# Substitutions in a minibinder against a bacterial luciferase-like domain-containing protein

Target, a luciferase-like domain-containing protein: MKLGAFLMPIHPPEKSRTECFDEDTDFVVFADELGFTEAWCGHHVTIEWEPIVSNDLFLANLIARTKNIKLGAGVSILPQHHPANVAARIAMLDHLSHGRVLWGFGQGGVPTDWSLFGLPEPKAQSQMTAEALAIILMLWTQDPPYHFDGQFWQIQMDNHDAELRSGYPLRPYQQPHPPIGMTLMSPNSKGGSIGGQRGYLPLSTNLVHQNTVAEHWKTYCQGAADAGLPEPSRDIWRVSRNIYVGESNDEAWDYCRNSAFARSFDYLLTILGDANMLHLVKMDPSMSDEDATVEYMLENLCIIGDKKSCTEQLEELYELTGGFGTLLLAKNDFDDVDRWHRCIRLLAEEIVPAMPSVEAAVTG

Starting 80-residue binder: LTEQQKELVELLAELQAAQEKVIATYKAAGLDKTEKYKAIMREYKRLIKLVKEGIKDGVDEEDYQDLIFVVAAYIYLTTQ

Modelled complex:
Amino acid sequence: MKLGAFLMPIHPPEKSRTECFDEDTDFVVFADELGFTEAWCGHHVTIEWEPIVSNDLFLANLIARTKNIKLGAGVSILPQHHPANVAARIAMLDHLSHGRVLWGFGQGGVPTDWSLFGLPEPKAQSQMTAEALAIILMLWTQDPPYHFDGQFWQIQMDNHDAELRSGYPLRPYQQPHPPIGMTLMSPNSKGGSIGGQRGYLPLSTNLVHQNTVAEHWKTYCQGAADAGLPEPSRDIWRVSRNIYVGESNDEAWDYCRNSAFARSFDYLLTILGDANMLHLVKMDPSMSDEDATVEYMLENLCIIGDKKSCTEQLEELYELTGGFGTLLLAKNDFDDVDRWHRCIRLLAEEIVPAMPSVEAAVTG
Amino acid sequence: LTEQQKELVELLAELQAAQEKVIATYKAAGLDKTEKYKAIMREYKRLIKLVKEGIKDGVDEEDYQDLIFVVAAYIYLTTQ
């Protein structure tokens, strides 16, 4: 099993924005030193609980401060950008990092960001995301001229000049492009089917119950089968969880219940409730919305306890899912940095190394 | 017709038109017996079935957005 990180990030709104950025930077630097294989970072513009407004800028900052860790946009919110700008910025990050970039995409989920950017209804945002993906792949993989007659973007570039070297957008360092990730949420994720058909990296989020996570792999494999591909290796599958490893079970649970950790789940339940997505956290469909409490989230969507208990909980998740290649630690607010450094070191040096490895994909 | 149903009827028309374009392109290239072509045609058939079921039975809001993305992405990725 590999260990990586996923940064939404989540921080209480009263924490200084500068402190949040310093803490998240220091975390990824520490993770790189401990041999984390990857870190994914999201972005949102108008929600103070998630203060990173540009994951491109944050990844550029991290490239300069890290040596080995792969750095992922998890995700680029495609409706909020011109797709040519996304293609250019990700290609440049890939060069600046000498091929350490991973790229995830999505449509976003923050209504106040939609309002700020003047975005259409969510239905049209799904079409925008699909159109932007196609434009980005065209710009990364094809030579000029460029023609794309989309619903939201029109590209007509016949004026490339070989003598001036104008009309030649930057291509990524990695060929044909950075590895592409897709986030999986719903049990029947149709995005997982496209991921399986295209060989995109499946990322099962920390916001869904483990029973739903187990279904994600079935949908992904069906997508690969529908494309006539061999069964994918579980080595490519990333599964994210919130994890706290304490000195004892009593200390771990007391900390999680009485800190920013639990408060983060109150925020997340509010967001999911407002979006009519609380069913994603439920262990079964018969569960009421009122039963999706903070305590429920801690007991059923987190890995909390001492070293032994966290190892057992991780083994149970691994068995339930049938195995996955990478555990993504969902980064919590570090209201106690020493606790989190101890936790992260135990995960990297003791817990995850004791877990099984899945075979890498075998070509042919 | 509901607003969702109207949008799905339009999406179905786009999907069927894209399927016809892909068939014509692959036949013209002599590639209409390859495993890649067969996989694409199976997926078009599956997506057409899903959209038709959505017109008939309705689609939950999150599944509806996911369906629109998948159909639109598949059209672009197979016709570009």
């Amino acid at each position: 099993m590999k260990l990586g990180a996923f940064l939404m990030p989540i921080h209480p709104p009263e924490k200084s924005r500068t402190e949040c950025f310093d803490e998240d930077t220091d975390f990824v630097v520490f993770a790189d030193e401990l041999g984390f294989t990857e870190a994914w970072c999201g972005h949102h513009v108008t929600i103070e609980w998630e203060p990173i407004v540009s994951n491109d800028l944050f990844l550029a900052n991290l490239i300069a401060r890290t040596k080995n860790i792969k750095l992922g946009a998890g995700v680029s919110i495609l409706p909020q950008h011109h797709p040519a700008n996304v293609a250019a910025r990700i290609a440049m990050l890939d060069h600046l990092s000498h091929g350490r970039v991973l790229w995830g995409f999505g449509q976003g989920g923050v209504p106040t960001d939609w309002s700020l950017f003047g975005l259409p209804e969510p239905k049209a945002q799904s079409q925008m995301t699909a159109e932007a993906l196609a434009i980005i792949l065209m710009l990364w993989t094809q030579d000029p001229p460029y023609h794309f007659d989309g619903q939201f973007w029109q590209i007509q570039m016949d004026n490339h000049d070989a003598e001036l070297r104008s009309g030649y957008p930057l291509r990524p360092y990695q060929q044909p492009h950075p590895p592409i990730g897709m986030t999986l949420m719903s049990p029947n994720s149709k995005g997982g089917s496209i991921g399986g058909q295209r060989g995109y990296l499946p990322l099962s989020t920390n916001l869904v119950h483990q029973n739903t996570v187990a279904e994600h792999w079935k949908t992904y494999c069906q997508g690969a089968a529908d494309a006539g591909l061999p069964e994918p290796s579980r080595d490519i599958w990333r599964v994210s969880r919130n994890i706290y490893v304490g000195e004892s079970n009593d200390e771990a649970w007391d900390y999680c219940r009485n800190s920013a950790f639990a408060r983060s789940f109150d925020y997340l339940l509010t967001i999911l409730g407002d979006a009519n997505m609380l069913h994603l956290v439920k262990m079964d469909p018969s569960m009421s919305d009122e039963d999706a409490t903070v305590e429920y989230m801690l007991e059923n969507l987190c890995i909390i306890g001492d070293k032994k208990s966290c190892t057992e909980q991780l083994e149970e998740l691994y068995e339930l899912t049938g195995g996955f290649g990478t555990l993504l630690l969902a980064k919590n607010d570090f209201d106690d940095v020493d606790r989190w450094h101890r936790c992260i070191r135990l995960l990297a040096e003791e817990i995850v190394p004791a877990m099984p490895s899945v075979e890498a994909a075998v070509t042919g | 017709l509901t607003e969702q149903q109207k949008e799905l009827v339009e999406l179905l028309a786009e999907l069927q038109a894209a399927q016809e374009k892909v068939i014509a392109t692959y036949k013209a290239a002599g590639l209409d017996k390859t495993e890649k072509y067969k996989a694409i045609m199976r997926e078009y058939k599956r997506l057409i079935k899903l959209v038709k079921e959505g017109i008939k039975d309705g689609v939950d809001e999150e599944d509806y957005q996911d369906l629109i993305f998948v159909v639109a992405a598949y059209i672009y990725l197979t016709t570009q």

The site includes two helical stretches of the target, P122–L137 and K190–R198, flanked by F148, M185, D226, A227 and H279. Binder helix 3 lies against both stretches, helix 2 reaches Q197 and D226, and helix 1 meets K123. Throughout, residues numbered above 100 belong to the target and all others to the binder.

All structures and outcomes are model predictions, untested by experiment. Each round is compared with its parent, the best design up to that point.

Round 1. The E7Y+Q65S substitutions are predicted to be about neutral for affinity. In helix 1, Y7 keeps the glutamate's contact with K123 and adds a hydrogen bond to Q127. In helix 3, the shorter S65 retains a backbone hydrogen bond to S126 but gives up Q107 and P122. Gain and loss may cancel, and the parent is kept.

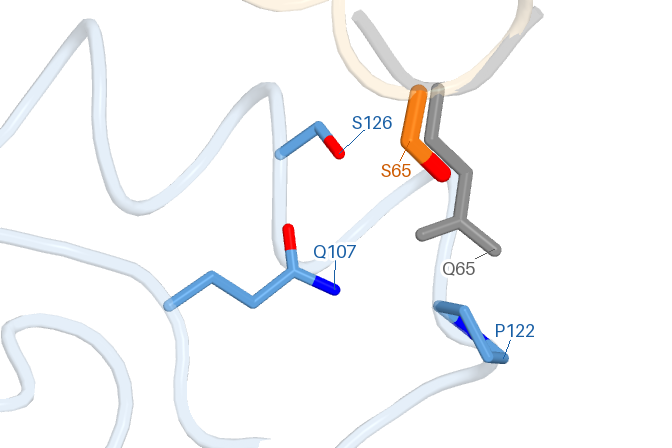
Q65S is shown with target Q107, P122 and S126, with the old side chain gray, the new one orange and target residues blue. Dashes in these pictures mark polar contacts in a single prediction; only those that persist from model to model count as bonds in the text.

Round 2. With F69I+A72I, the variant is expected to outperform the parent as a binder. In helix 3, I69 loses the phenylalanine's reach to F105 and M182, keeps T129 and A130, and adds S126. Where A72 only grazed A130, I72 rests against both Q127 and A130. Branched aliphatic groups may fit this helical face well, but the binder also shifts, forming E43–R198 and K49–D226 salt bridges while losing other helix 2 contacts. Neither substitution can be credited alone, and both are carried forward.

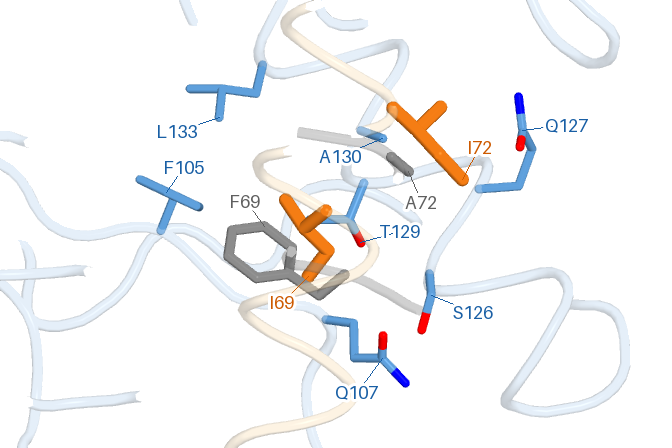
F69I+A72I is shown with target F105, S126, Q127, T129 and A130.

Round 3. The modelled affinity of the E7F+I72T variant is far lower than the parent's. F7 still touches K123 but cannot form the salt bridge that E7 makes in this parent. The smaller, more polar T72 keeps A130 and loses Q127. Other contacts, including I69 with A130, also disappear. This round cannot apportion the loss, and both substitutions are dropped.

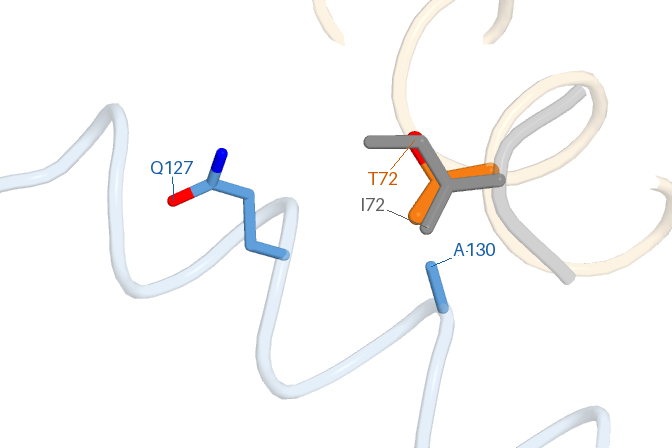
I72T is shown with target Q127 and A130.

Round 4. The binder with E62Q is predicted to outbind the parent. Near the start of helix 3, Q62 stays against M185 but loses the glutamate's hydrogen bonds to S186 and H279. D60 now bonds to H279, and V70 meets I194. Removing a charge from this acidic stretch of the binder may let its neighbours settle more favourably. E62Q is carried forward.

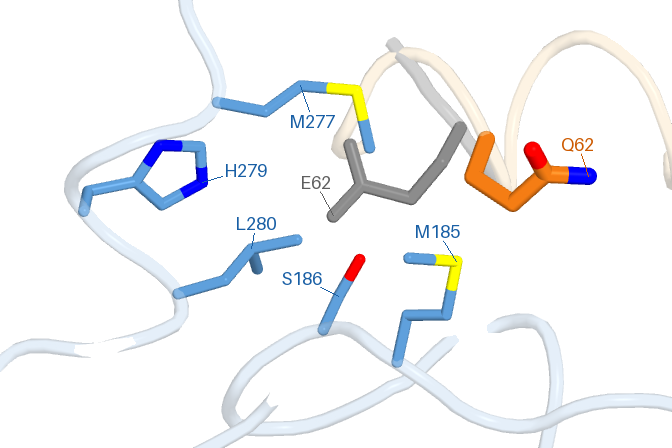
E62Q is shown with target M185, S186 and H279.

Round 5. The R46G substitution greatly enhances computed affinity. In helix 2, R46 lay against A227 and hydrogen-bonded to its backbone. With the side chain gone, the backbones of G46 and L47 both bond to Q197, and K49 rests on D226. Glycine usually destabilises a helix, so the gain suggests that arginine was hindering a close approach. R46G is carried forward.

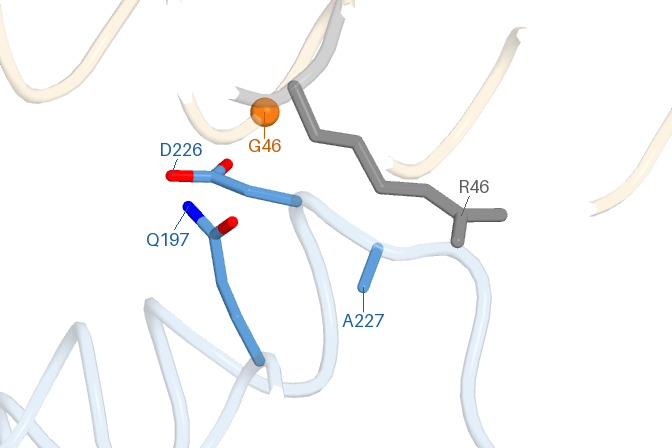
R46G is shown with target Q197, D226 and A227.

Round 6. With E43Q+Q80N, the variant is expected to bind about as well as the parent. Q43 in helix 2 trades a salt bridge with R198 for hydrogen bonds to R198 and the Q197 backbone. At the C-terminus, where Q80 made little contact, N80 bonds to the H147 backbone. These polar exchanges seem to offer no net benefit and are not kept.

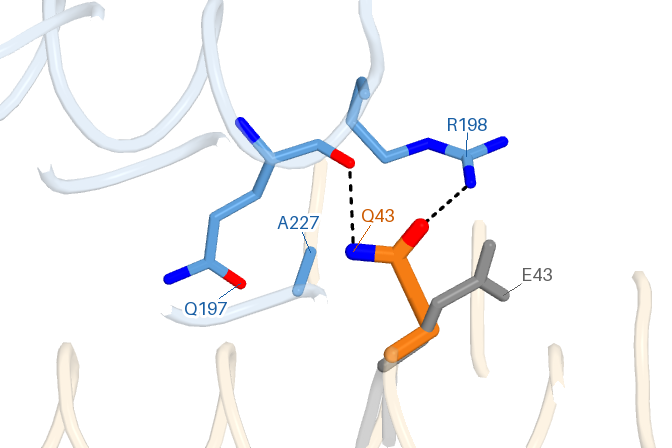
E43Q is shown with target Q197, R198 and A227.

Round 7. The predicted affinity of the E7Y+V70A variant is higher than the parent's. Y7 gives up the salt bridge to K123 but still lies against it, and hydrogen-bonds to Q127. In helix 3, A70 keeps the valine's contact with I194 and loses R198. Elsewhere, R42 gains A227 and E61 gains M277, while L47 leaves Q197. A smaller residue at 70 may ease the fit, although neither substitution is tested alone. Both are carried forward.

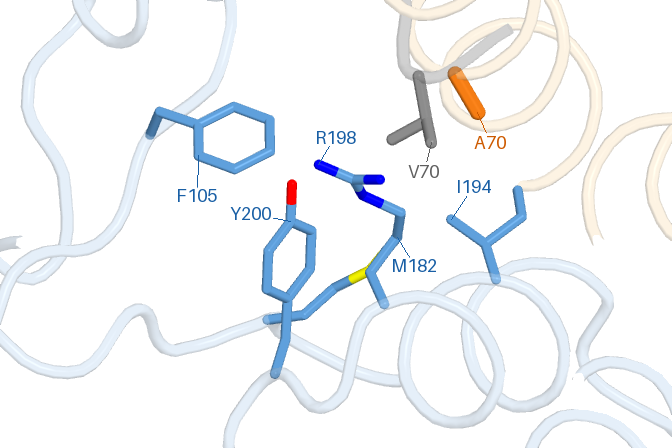
V70A is shown with target F105, M182, I194 and R198.

Round 8. The binder with G46N+E53S roughly matches the parent in the model. Whereas G46 now only brushes Q197, N46 contacts it and bonds to the D226 backbone. Further along helix 2, S53 replaces a salt bridge to K190 with a hydrogen bond. The added contacts bring no evident advantage, and the parent stands.

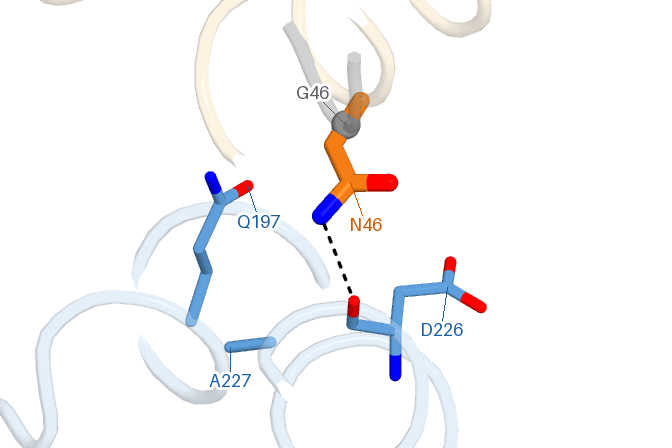
G46N is shown with target Q197, D226 and A227.

Round 9. The L50Y substitution is essentially neutral for predicted affinity. L50 in helix 2 sits against K190 and S193. Tyrosine keeps S193, exchanges K190 for Q197 and hydrogen-bonds to D226. This polar surface seems to accommodate either side chain, and leucine is retained.

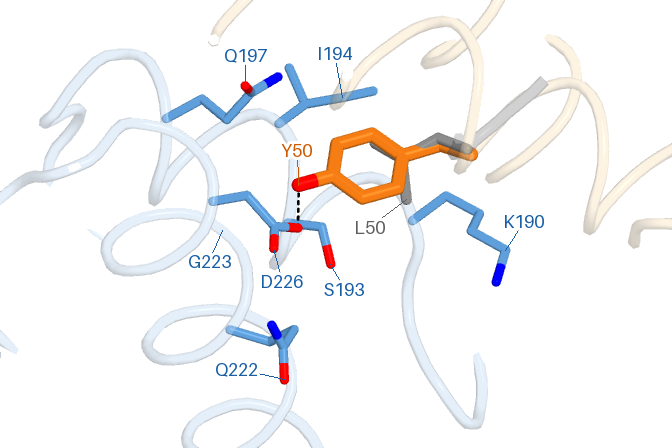
L50Y is shown with target K190, S193, Q197 and D226.

Round 10. With Y74E+Q80A, the variant is expected to be about the parent's equal as a binder. In helix 3, the tyrosine's packing against R198 becomes a glutamate salt bridge, plausibly a comparable way to engage arginine. A80 loses only marginal contacts with H147, F148 and D149. Neither substitution is kept.

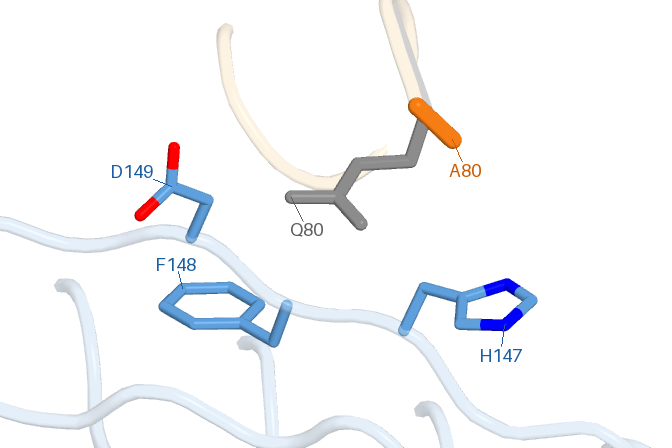
Q80A is shown with target H147, F148 and D149.

Round 11. The computed affinity of the Q16E+E43G variant is about the same as the parent's. Position 16 in helix 1 has no persistent target contact with either residue. G43 loses the R198 salt bridge and scarcely reaches Q197, suggesting, with round 6, that this bridge is dispensable. The parent is unchanged.

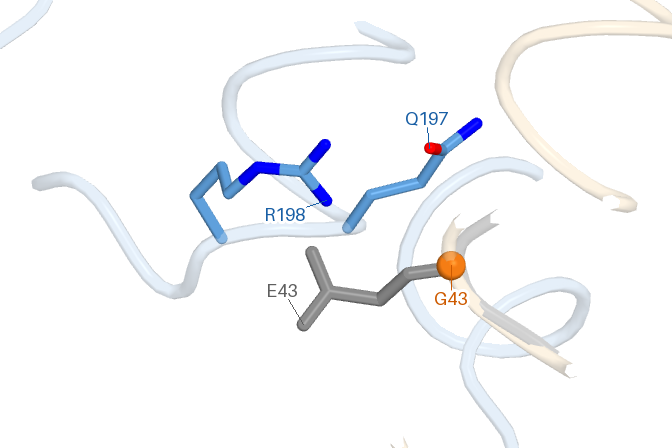
E43G is shown with target Q197 and R198.

Round 12. The binder with K36A+G46R is predicted to underperform the parent. Position 36 in helix 2 makes no lasting target contact before or after. R46 lies against Q197 and D226, but R42 loses its hold on A227, and D63 its bond to the G191 backbone. Together with round 5, this points to arginine as the likelier cause. Both substitutions are dropped.

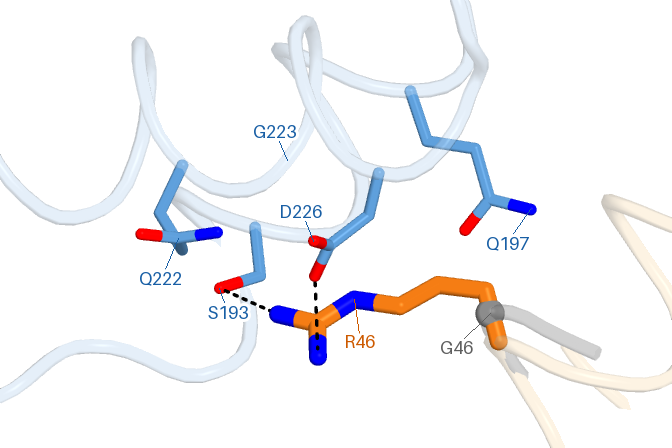
G46R is shown with target S193, Q197 and D226.

Round 13. The I72T substitution leaves modelled affinity about unchanged. T72 again keeps A130 and loses Q127. This tolerance suggests that the large loss in round 3 came from E7F or from the combination, although the parent has changed since then. I72 is retained.

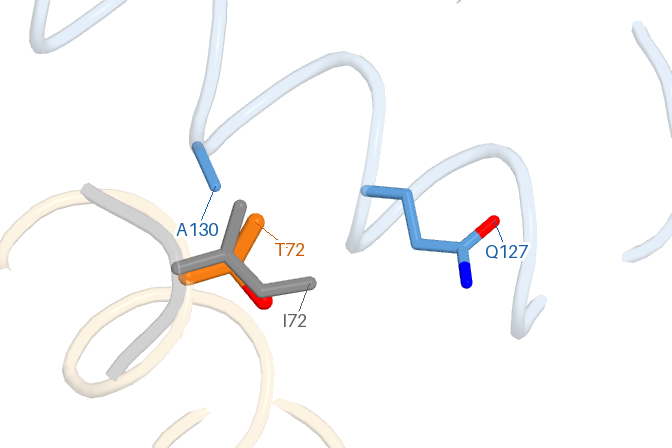
I72T is shown with target Q127 and A130.

Round 14. With G46N alone, the variant is expected to bind much like the parent. N46 makes the contacts with Q197 and D226 seen in round 8, while D63 gains S189 and loses its bond to G191. Position 46 thus appears to accept a short, neutral side chain as readily as none. G46 is retained.

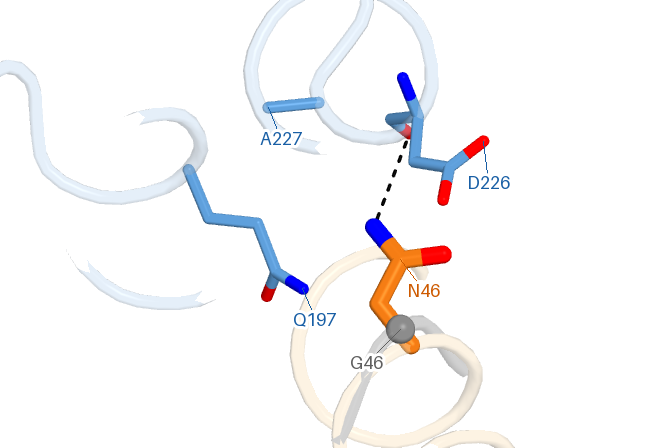
G46N is shown with target Q197, D226 and A227.

The best design is that of round 7, carrying E7Y+R46G+E62Q+F69I+V70A+A72I. It is predicted to bind far better than the start, and its interface is modelled with confidence.

Final binder: LTEQQKYLVELLAELQAAQEKVIATYKAAGLDKTEKYKAIMREYKGLIKLVKEGIKDGVDEQDYQDLIIAVIAYIYLTTQ

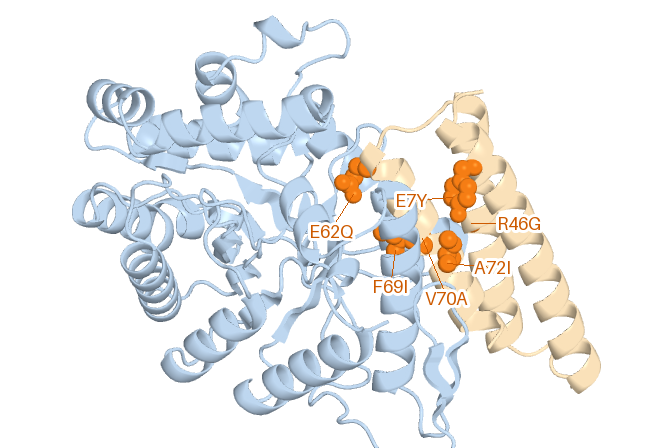
The final complex is shown with the target pale blue, the binder pale orange and side chains that differ from the start as orange spheres.

For this target, the predictions favour a largely hydrophobic face on helix 3. Isoleucines at 68, 69 and 72 cover the S126–A130 surface, alanines at 70 and 73 meet I194 and A130, and Y76 and L77 extend to F148 and L137. Glutamine is preferred to glutamate at 62, beside M185. On helix 2, the clearest preference is for glycine or asparagine at 46, facing Q197, while K49 and E53 pair with D226 and K190. Position 7 appears to suit a side chain that both touches K123 and makes a polar contact, as tyrosine does.

Positions 43, 50, 53, 74 and 80 tolerate the alternatives tried, and the final design accepts threonine at 72. The predictions argue against arginine at 46, against pairing F7 with T72, and against assuming that an added hydrogen bond improves binding.